# Fitting an antibody to a DUF1871 helical surface

The site on this DUF1871 domain-containing protein from Bacillales posed a mixed chemical problem. Its helices displayed phenylalanines and a valine among charged side chains, so a binder had to cover greasy surface without stranding polar groups away from water.

Target sequence: MEGSKMLNEKLREVINKWDPLGLGPGAYEVEVVDIIQAVHEIDDLKYLAKRIQFIYEFSFEESIPLPECQKVARRMLLLKETSPYAV

Starting antibody Fv: VH: QVQLVQSGAEVKKPGSSVKVSCKASGYTFKSYFIHWVRQAPGQGLEWMGIISPKSGYGYYNQRFKGRVTITADESTSTAYMELSSLRSEDTAVYYCARQGSRRLSLDYWGQGTLVTVSS VL: DIVMTQTPLSLSVTPGQPASISCRSSQSLLYSNGDTYLHWYLQKPGQSPQLLIYKVSNRFSGVPDRFSGSGSGTDFTLKISRVEAEDVGVYYCMQGYSLLYTFGQGTKLEIK

All structures and binding outcomes here came from computed models of the complex, not from measurement. Numbering is sequential along each chain. Each mutant was built on and compared with the reference, the best design at that point.

## Heavy-chain K54Y with light-chain Y101V

This mutant was predicted to bind far less avidly than the reference. Heavy-chain K54 had only grazed target E57 and S63, while light-chain Y101 had rested against target F58. Valine may have been too short there, but the mutant could not be placed reliably.

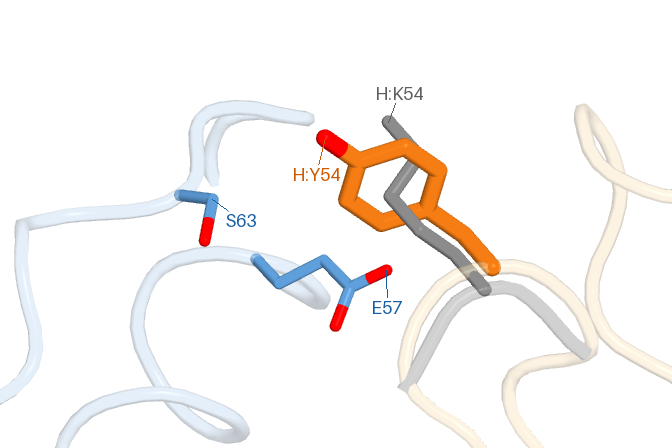
Heavy-chain K54Y is shown near target E57 and S63, with the old side chain gray, the new one orange and target residues blue. Here and below, any dashes link polar atoms that lie close in one sampled model; a bond that most other predictions lack is treated as absent in the text.

## Heavy-chain F33Y and R103G with light-chain Y97K and L99F

Predicted binding was severely impaired. Heavy-chain F33 and light-chain L99 had both covered target F54 and F58, and light-chain Y97 had met target V30. Extra bulk or charge may have disturbed these nonpolar contacts, though no trustworthy complex emerged.

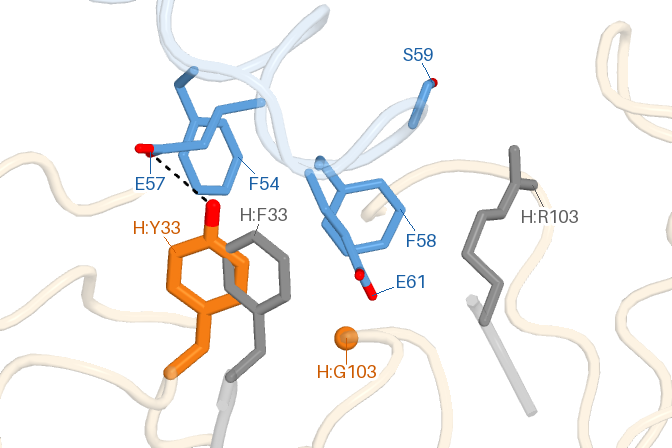
Heavy-chain F33Y and R103G appear with target F54, E57, F58, S59 and E61.

## Heavy-chain I50V and Y57V

Introduced into the reference, these swaps produced a loss in computed binding. Heavy-chain V50 kept target F54 but no longer reached F58, and heavy-chain V57 lost both packing and a hydrogen bond with target R51. The shorter side chains probably left the helix less well covered.

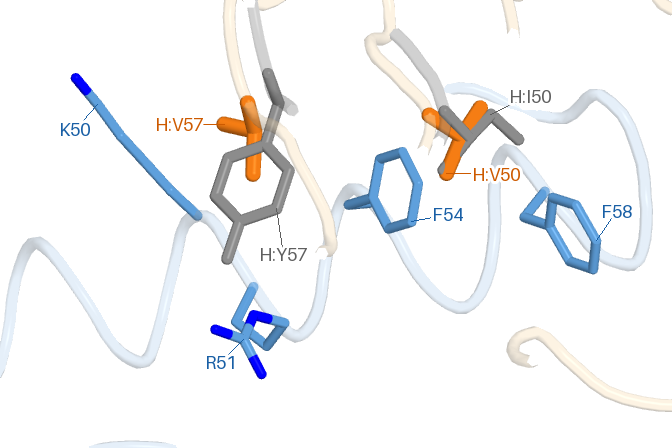
Heavy-chain Y57V and I50V appear with target K50, R51, F54 and F58.

## Heavy-chain F33V, Q99L, S101R and R103L

These swaps were predicted to hinder binding greatly, and the binding geometry became uncertain. Heavy-chain F33 had spanned target F54, E57 and F58, whereas the other replaced residues had made only glancing contact. Losing its ring was a plausible but unisolated cause.

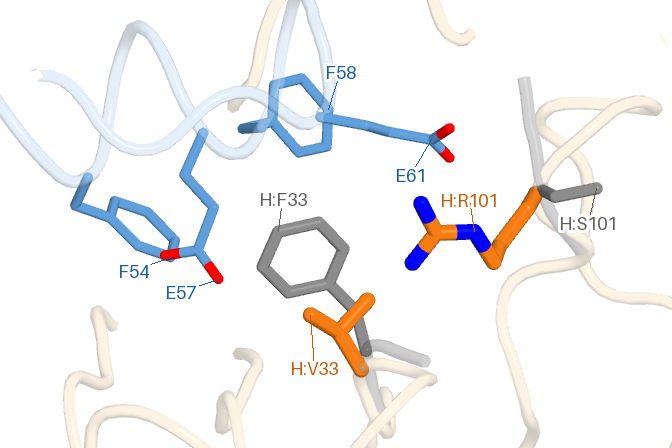
Heavy-chain F33V and S101R, laid onto the reference pose, appear with target F54, E57, F58 and E61.

## Heavy-chain Y57I with light-chain Y31F, L99M and Y101F

The modelled complex held together less tightly than the reference. Light-chain M99 added target D34 and I55, and light-chain F101 kept target F58. However, heavy-chain I57 lost target R51 and F54, while light-chain F31 lost target F60 and, lacking a hydroxyl, the hydrogen bond to target E31.

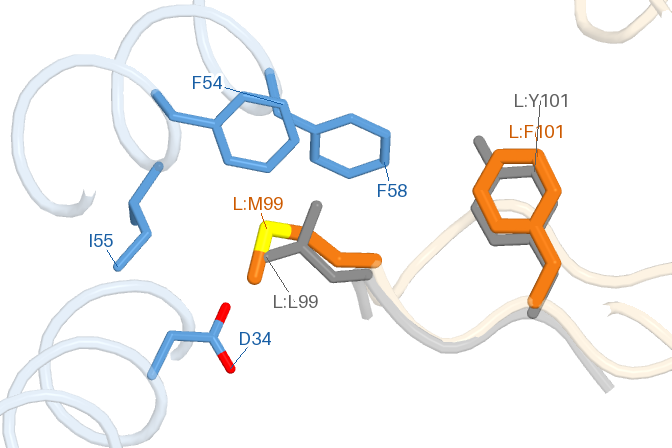
Light-chain L99M and Y101F appear with target D34, F54, I55 and F58.

## Heavy-chain Y57F and R103S with light-chain Y31H and Y97F

This combination appeared detrimental to predicted binding. Heavy-chain F57 reached target Y47 but could not hydrogen-bond to target R51. Light-chain H31 still bonded to target E31 but left F60. These losses may have outweighed new packing by heavy-chain Q99 and L104 against target F58.

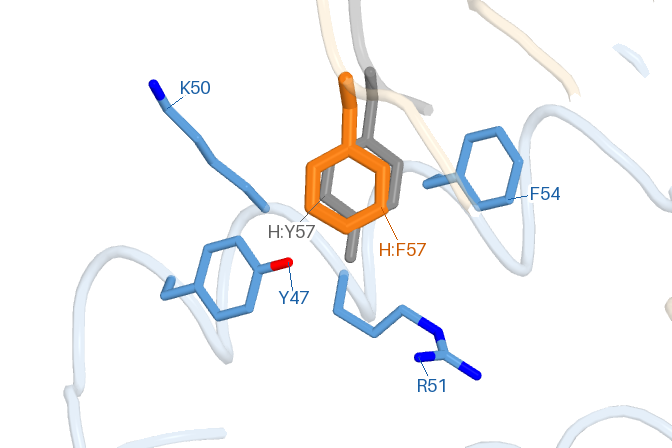
Heavy-chain Y57F appears with target Y47, K50, R51 and F54.

## Heavy-chain Y57W, Y59D and R103L

This mutant was expected to bind far less avidly, and it found no dependable orientation. Both heavy-chain tyrosines had lain against target R51 and F54. Aspartate can pair with arginine, but it probably could not replace a ring's broad surface.

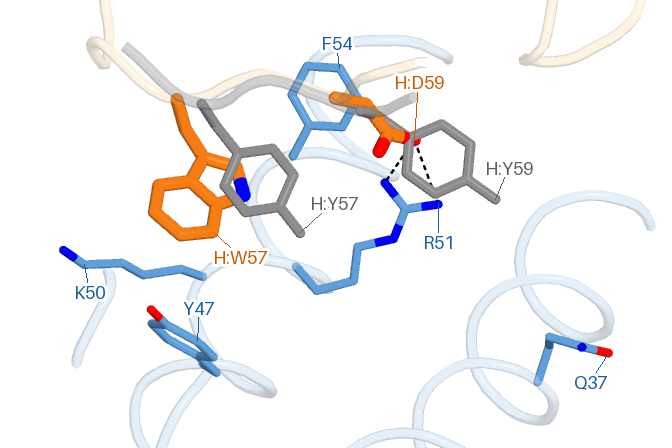
Heavy-chain Y57W and Y59D appear with target Q37, Y47, K50, R51 and F54.

## Heavy-chain R102G with light-chain Y97L

Predicted binding improved, and both swaps entered the reference. Heavy-chain position 102 bonded to target E61 through its backbone, so glycine preserved that link. Light-chain L97 met target V30 as tyrosine had, an ordinary aliphatic pairing. These unchanged contacts did not explain the gain.

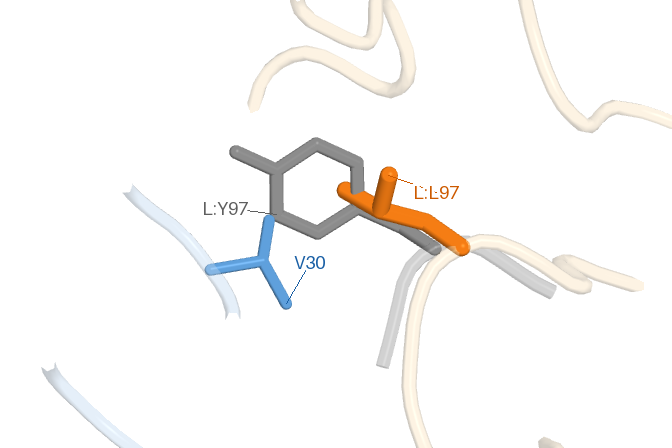
Light-chain Y97L appears with target V30.

## Heavy-chain S101P and L104P with light-chain Y31H and Y101F

These swaps produced a large loss in computed binding. Heavy-chain P104 gained target F58 and heavy-chain R103 formed a salt bridge with target E31, while light-chain H31 lost target F60. The contacts explained the drop poorly; the prolines may have strained the heavy-chain CDR3 backbone.

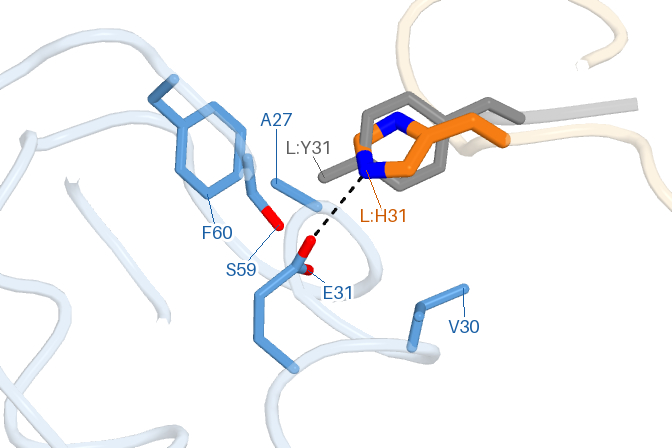
Light-chain Y31H appears with target V30, E31 and F60.

## Heavy-chain F33N and S55L with light-chain L99P

This set was predicted to hinder binding severely, leaving no credible arrangement to inspect. Heavy-chain F33 and light-chain L99 had shared target F54 and F58. A small, polar asparagine was probably a poor partner for those rings.

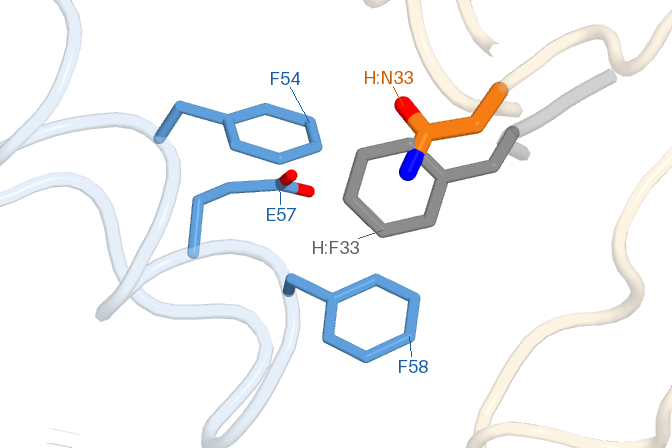
Heavy-chain F33N appears with target F54, E57 and F58.

## Heavy-chain Y57L and Y59F

The modelled complex was far less tightly bound than the reference. Heavy-chain L57 traded target R51 for Q53, while heavy-chain F59 retained target R51 and F54. Such modest changes did not account for the size of the loss.

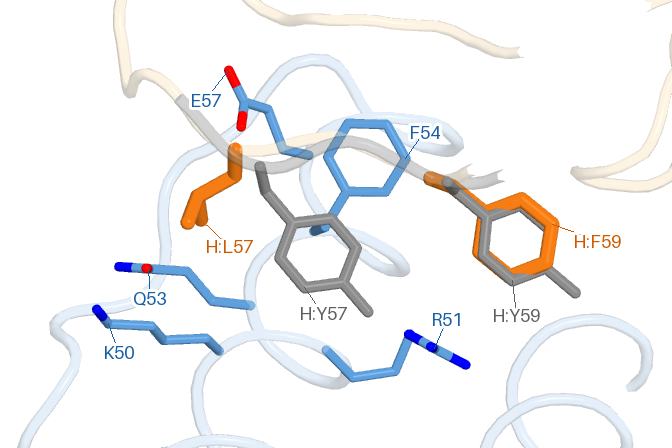
Heavy-chain Y57L and Y59F appear with target K50, R51, Q53 and F54.

## Heavy-chain F33R, I50M, Y57D and Y59V

These swaps appeared highly detrimental to predicted binding. Every replaced residue had touched target F54. Bringing charges around that ring probably disrupted its burial, although the model was too uncertain to show new contacts.

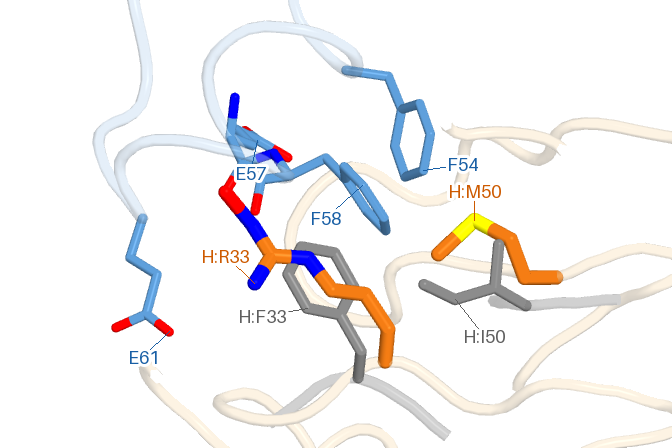
Heavy-chain F33R and I50M appear with target F54, E57, F58 and E61.

## Heavy-chain S55L with light-chain Y31H and S98T

This mutant was predicted to bind more avidly and became the reference. Heavy-chain S55 had skimmed the surface, whereas leucine settled against target Q53, F54 and E57, a plausible source of the gain. Light-chain H31 kept target V30, F60 and the hydrogen bond to E31. That histidine had also occurred in losing mutants, so its company seemed to matter. Light-chain T98 remained peripheral.

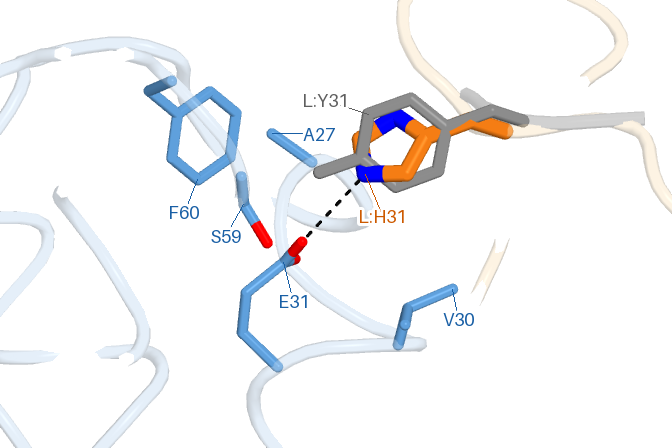
Light-chain Y31H appears with target V30, E31 and F60.

## Heavy-chain L104A with light-chain D35N, L99P and Y101H

Computed binding improved, and all four swaps were carried forward. Light-chain P99 still covered target F54 and F58, light-chain H101 kept a ring against target F58, and light-chain T98 newly met target D34. Heavy-chain A104 and light-chain N35 made no lasting contact, so any contribution was probably indirect. With heavy-chain S55L and light-chain L99P now both tolerated, heavy-chain F33N looked the likeliest culprit in their earlier combination.

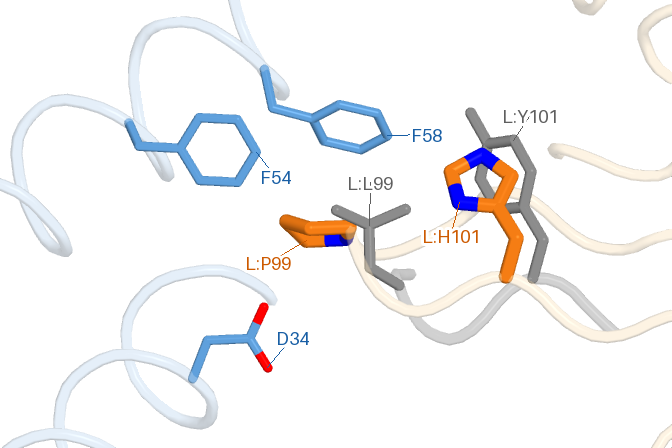
Light-chain L99P and Y101H appear with target D34, F54 and F58.

## Heavy-chain Y57D and R103K with light-chain S32N and P99T

These swaps produced a steep loss in predicted binding. Heavy-chain D57 abandoned target R51 and F54. Heavy-chain K103 and light-chain N32 lost hydrogen bonds to the target backbone at S59 and A27, respectively. New bonds from light-chain T99 to target D34 apparently could not compensate.

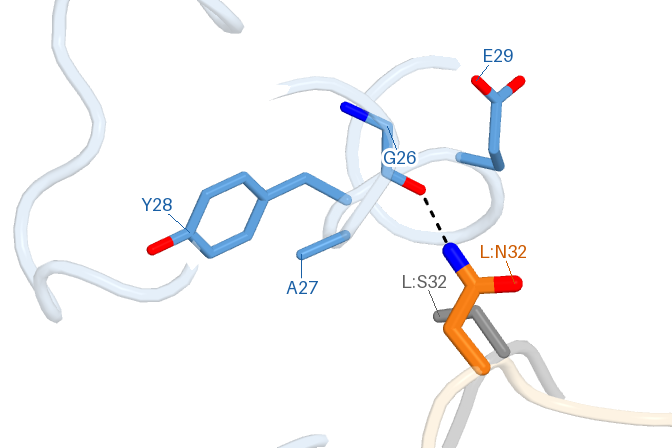
Light-chain S32N appears with target G26, A27, Y28 and E29.

## Heavy-chain S52N, Q99Y and R103S with light-chain S32R

This combination was predicted to hinder binding greatly. Heavy-chain Y99 gained packing against target F58, but heavy-chain N52 lost the hydrogen bond to target E57, and heavy-chain S103 disengaged. Light-chain R32 touched target G26 and A27 without bonding to their backbone. The original serines may have fitted where longer side chains could not.

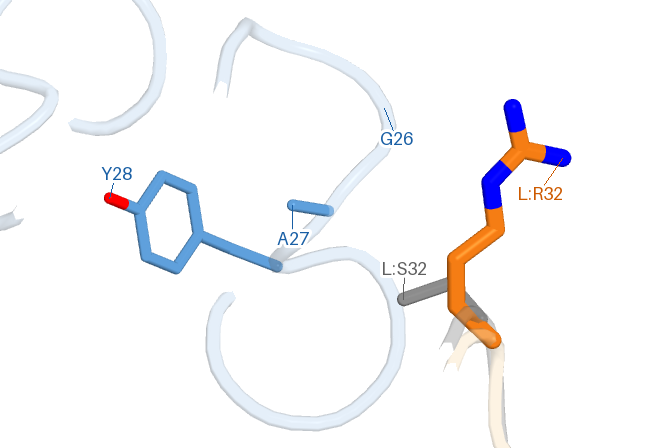
Light-chain S32R appears with target G26, A27 and Y28.

## Heavy-chain Y57W and R103W with light-chain S32V

The modelled complex was less tightly bound than the reference. Heavy-chain W57 exchanged target R51 and F54 for L66 and a bond to the K50 backbone. Heavy-chain W103 lost steady contact, and light-chain V32 had no hydroxyl to offer the target loop. Hydrogen bonds gained elsewhere seemingly fell short.

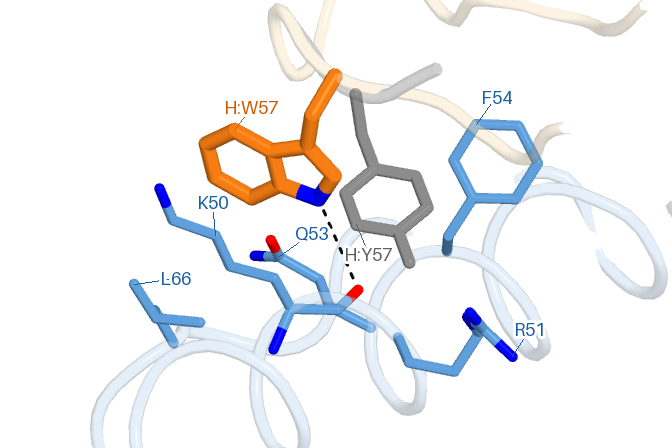
Heavy-chain Y57W appears with target K50, R51, Q53, F54 and L66.

## Heavy-chain R103L with light-chain L97V

This pair appeared detrimental to computed binding. Heavy-chain L103 gave up arginine's packing against target F58 and S59 and its bond to the S59 backbone. Light-chain V97 merely brushed target V30 and F58. Both replacements probably lacked reach.

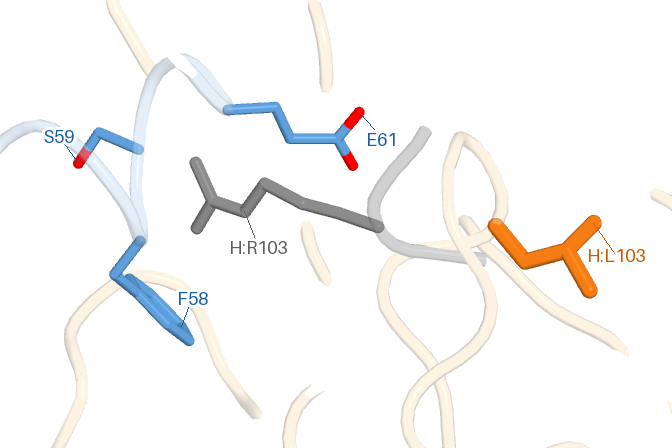
Heavy-chain R103L appears with target F58, S59 and E61.

## What the target wanted

The best design combined heavy-chain S55L, R102G and L104A with light-chain Y31H, D35N, Y97L, S98T, L99P and Y101H. Its interface was confidently modelled, and its predicted binding far exceeded that of the starting design.

Final sequence: VH: QVQLVQSGAEVKKPGSSVKVSCKASGYTFKSYFIHWVRQAPGQGLEWMGIISPKLGYGYYNQRFKGRVTITADESTSTAYMELSSLRSEDTAVYYCARQGSGRASLDYWGQGTLVTVSS VL: DIVMTQTPLSLSVTPGQPASISCRSSQSLLHSNGNTYLHWYLQKPGQSPQLLIYKVSNRFSGVPDRFSGSGSGTDFTLKISRVEAEDVGVYYCMQGLTPLHTFGQGTKLEIK

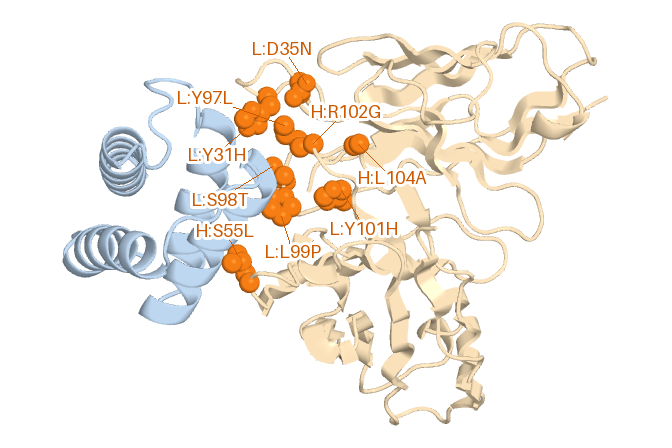
The final complex shows the target in pale blue, the binder in pale orange and changed side chains as orange spheres.

No swap was tested alone, so individual preferences remained inferences. The predictions favored a largely nonpolar cover over target F54 and F58: aromatic heavy-chain F33, Y57 and Y59, aliphatic heavy-chain I50 and L55, and the compact rings of light-chain P99 and H101. Light-chain L97 extended that cover to target V30.

Around it, they favored well-placed hydrogen bonds. Heavy-chain S52, Y57 and R103 reached target E57, R51 and the S59 backbone, respectively, while the heavy-chain G102 backbone met target E61. Light-chain H31 bonded to target E31, and small light-chain S32 to the target backbone at G26 and A27.

The predictions argued against replacing heavy-chain F33, Y57, Y59 or R103, or light-chain S32, since every mutant that did so fared worse, even with similar side chains. They also disfavored adding charge around the target's phenylalanines, or gaining new contacts at the expense of established packing and hydrogen bonds.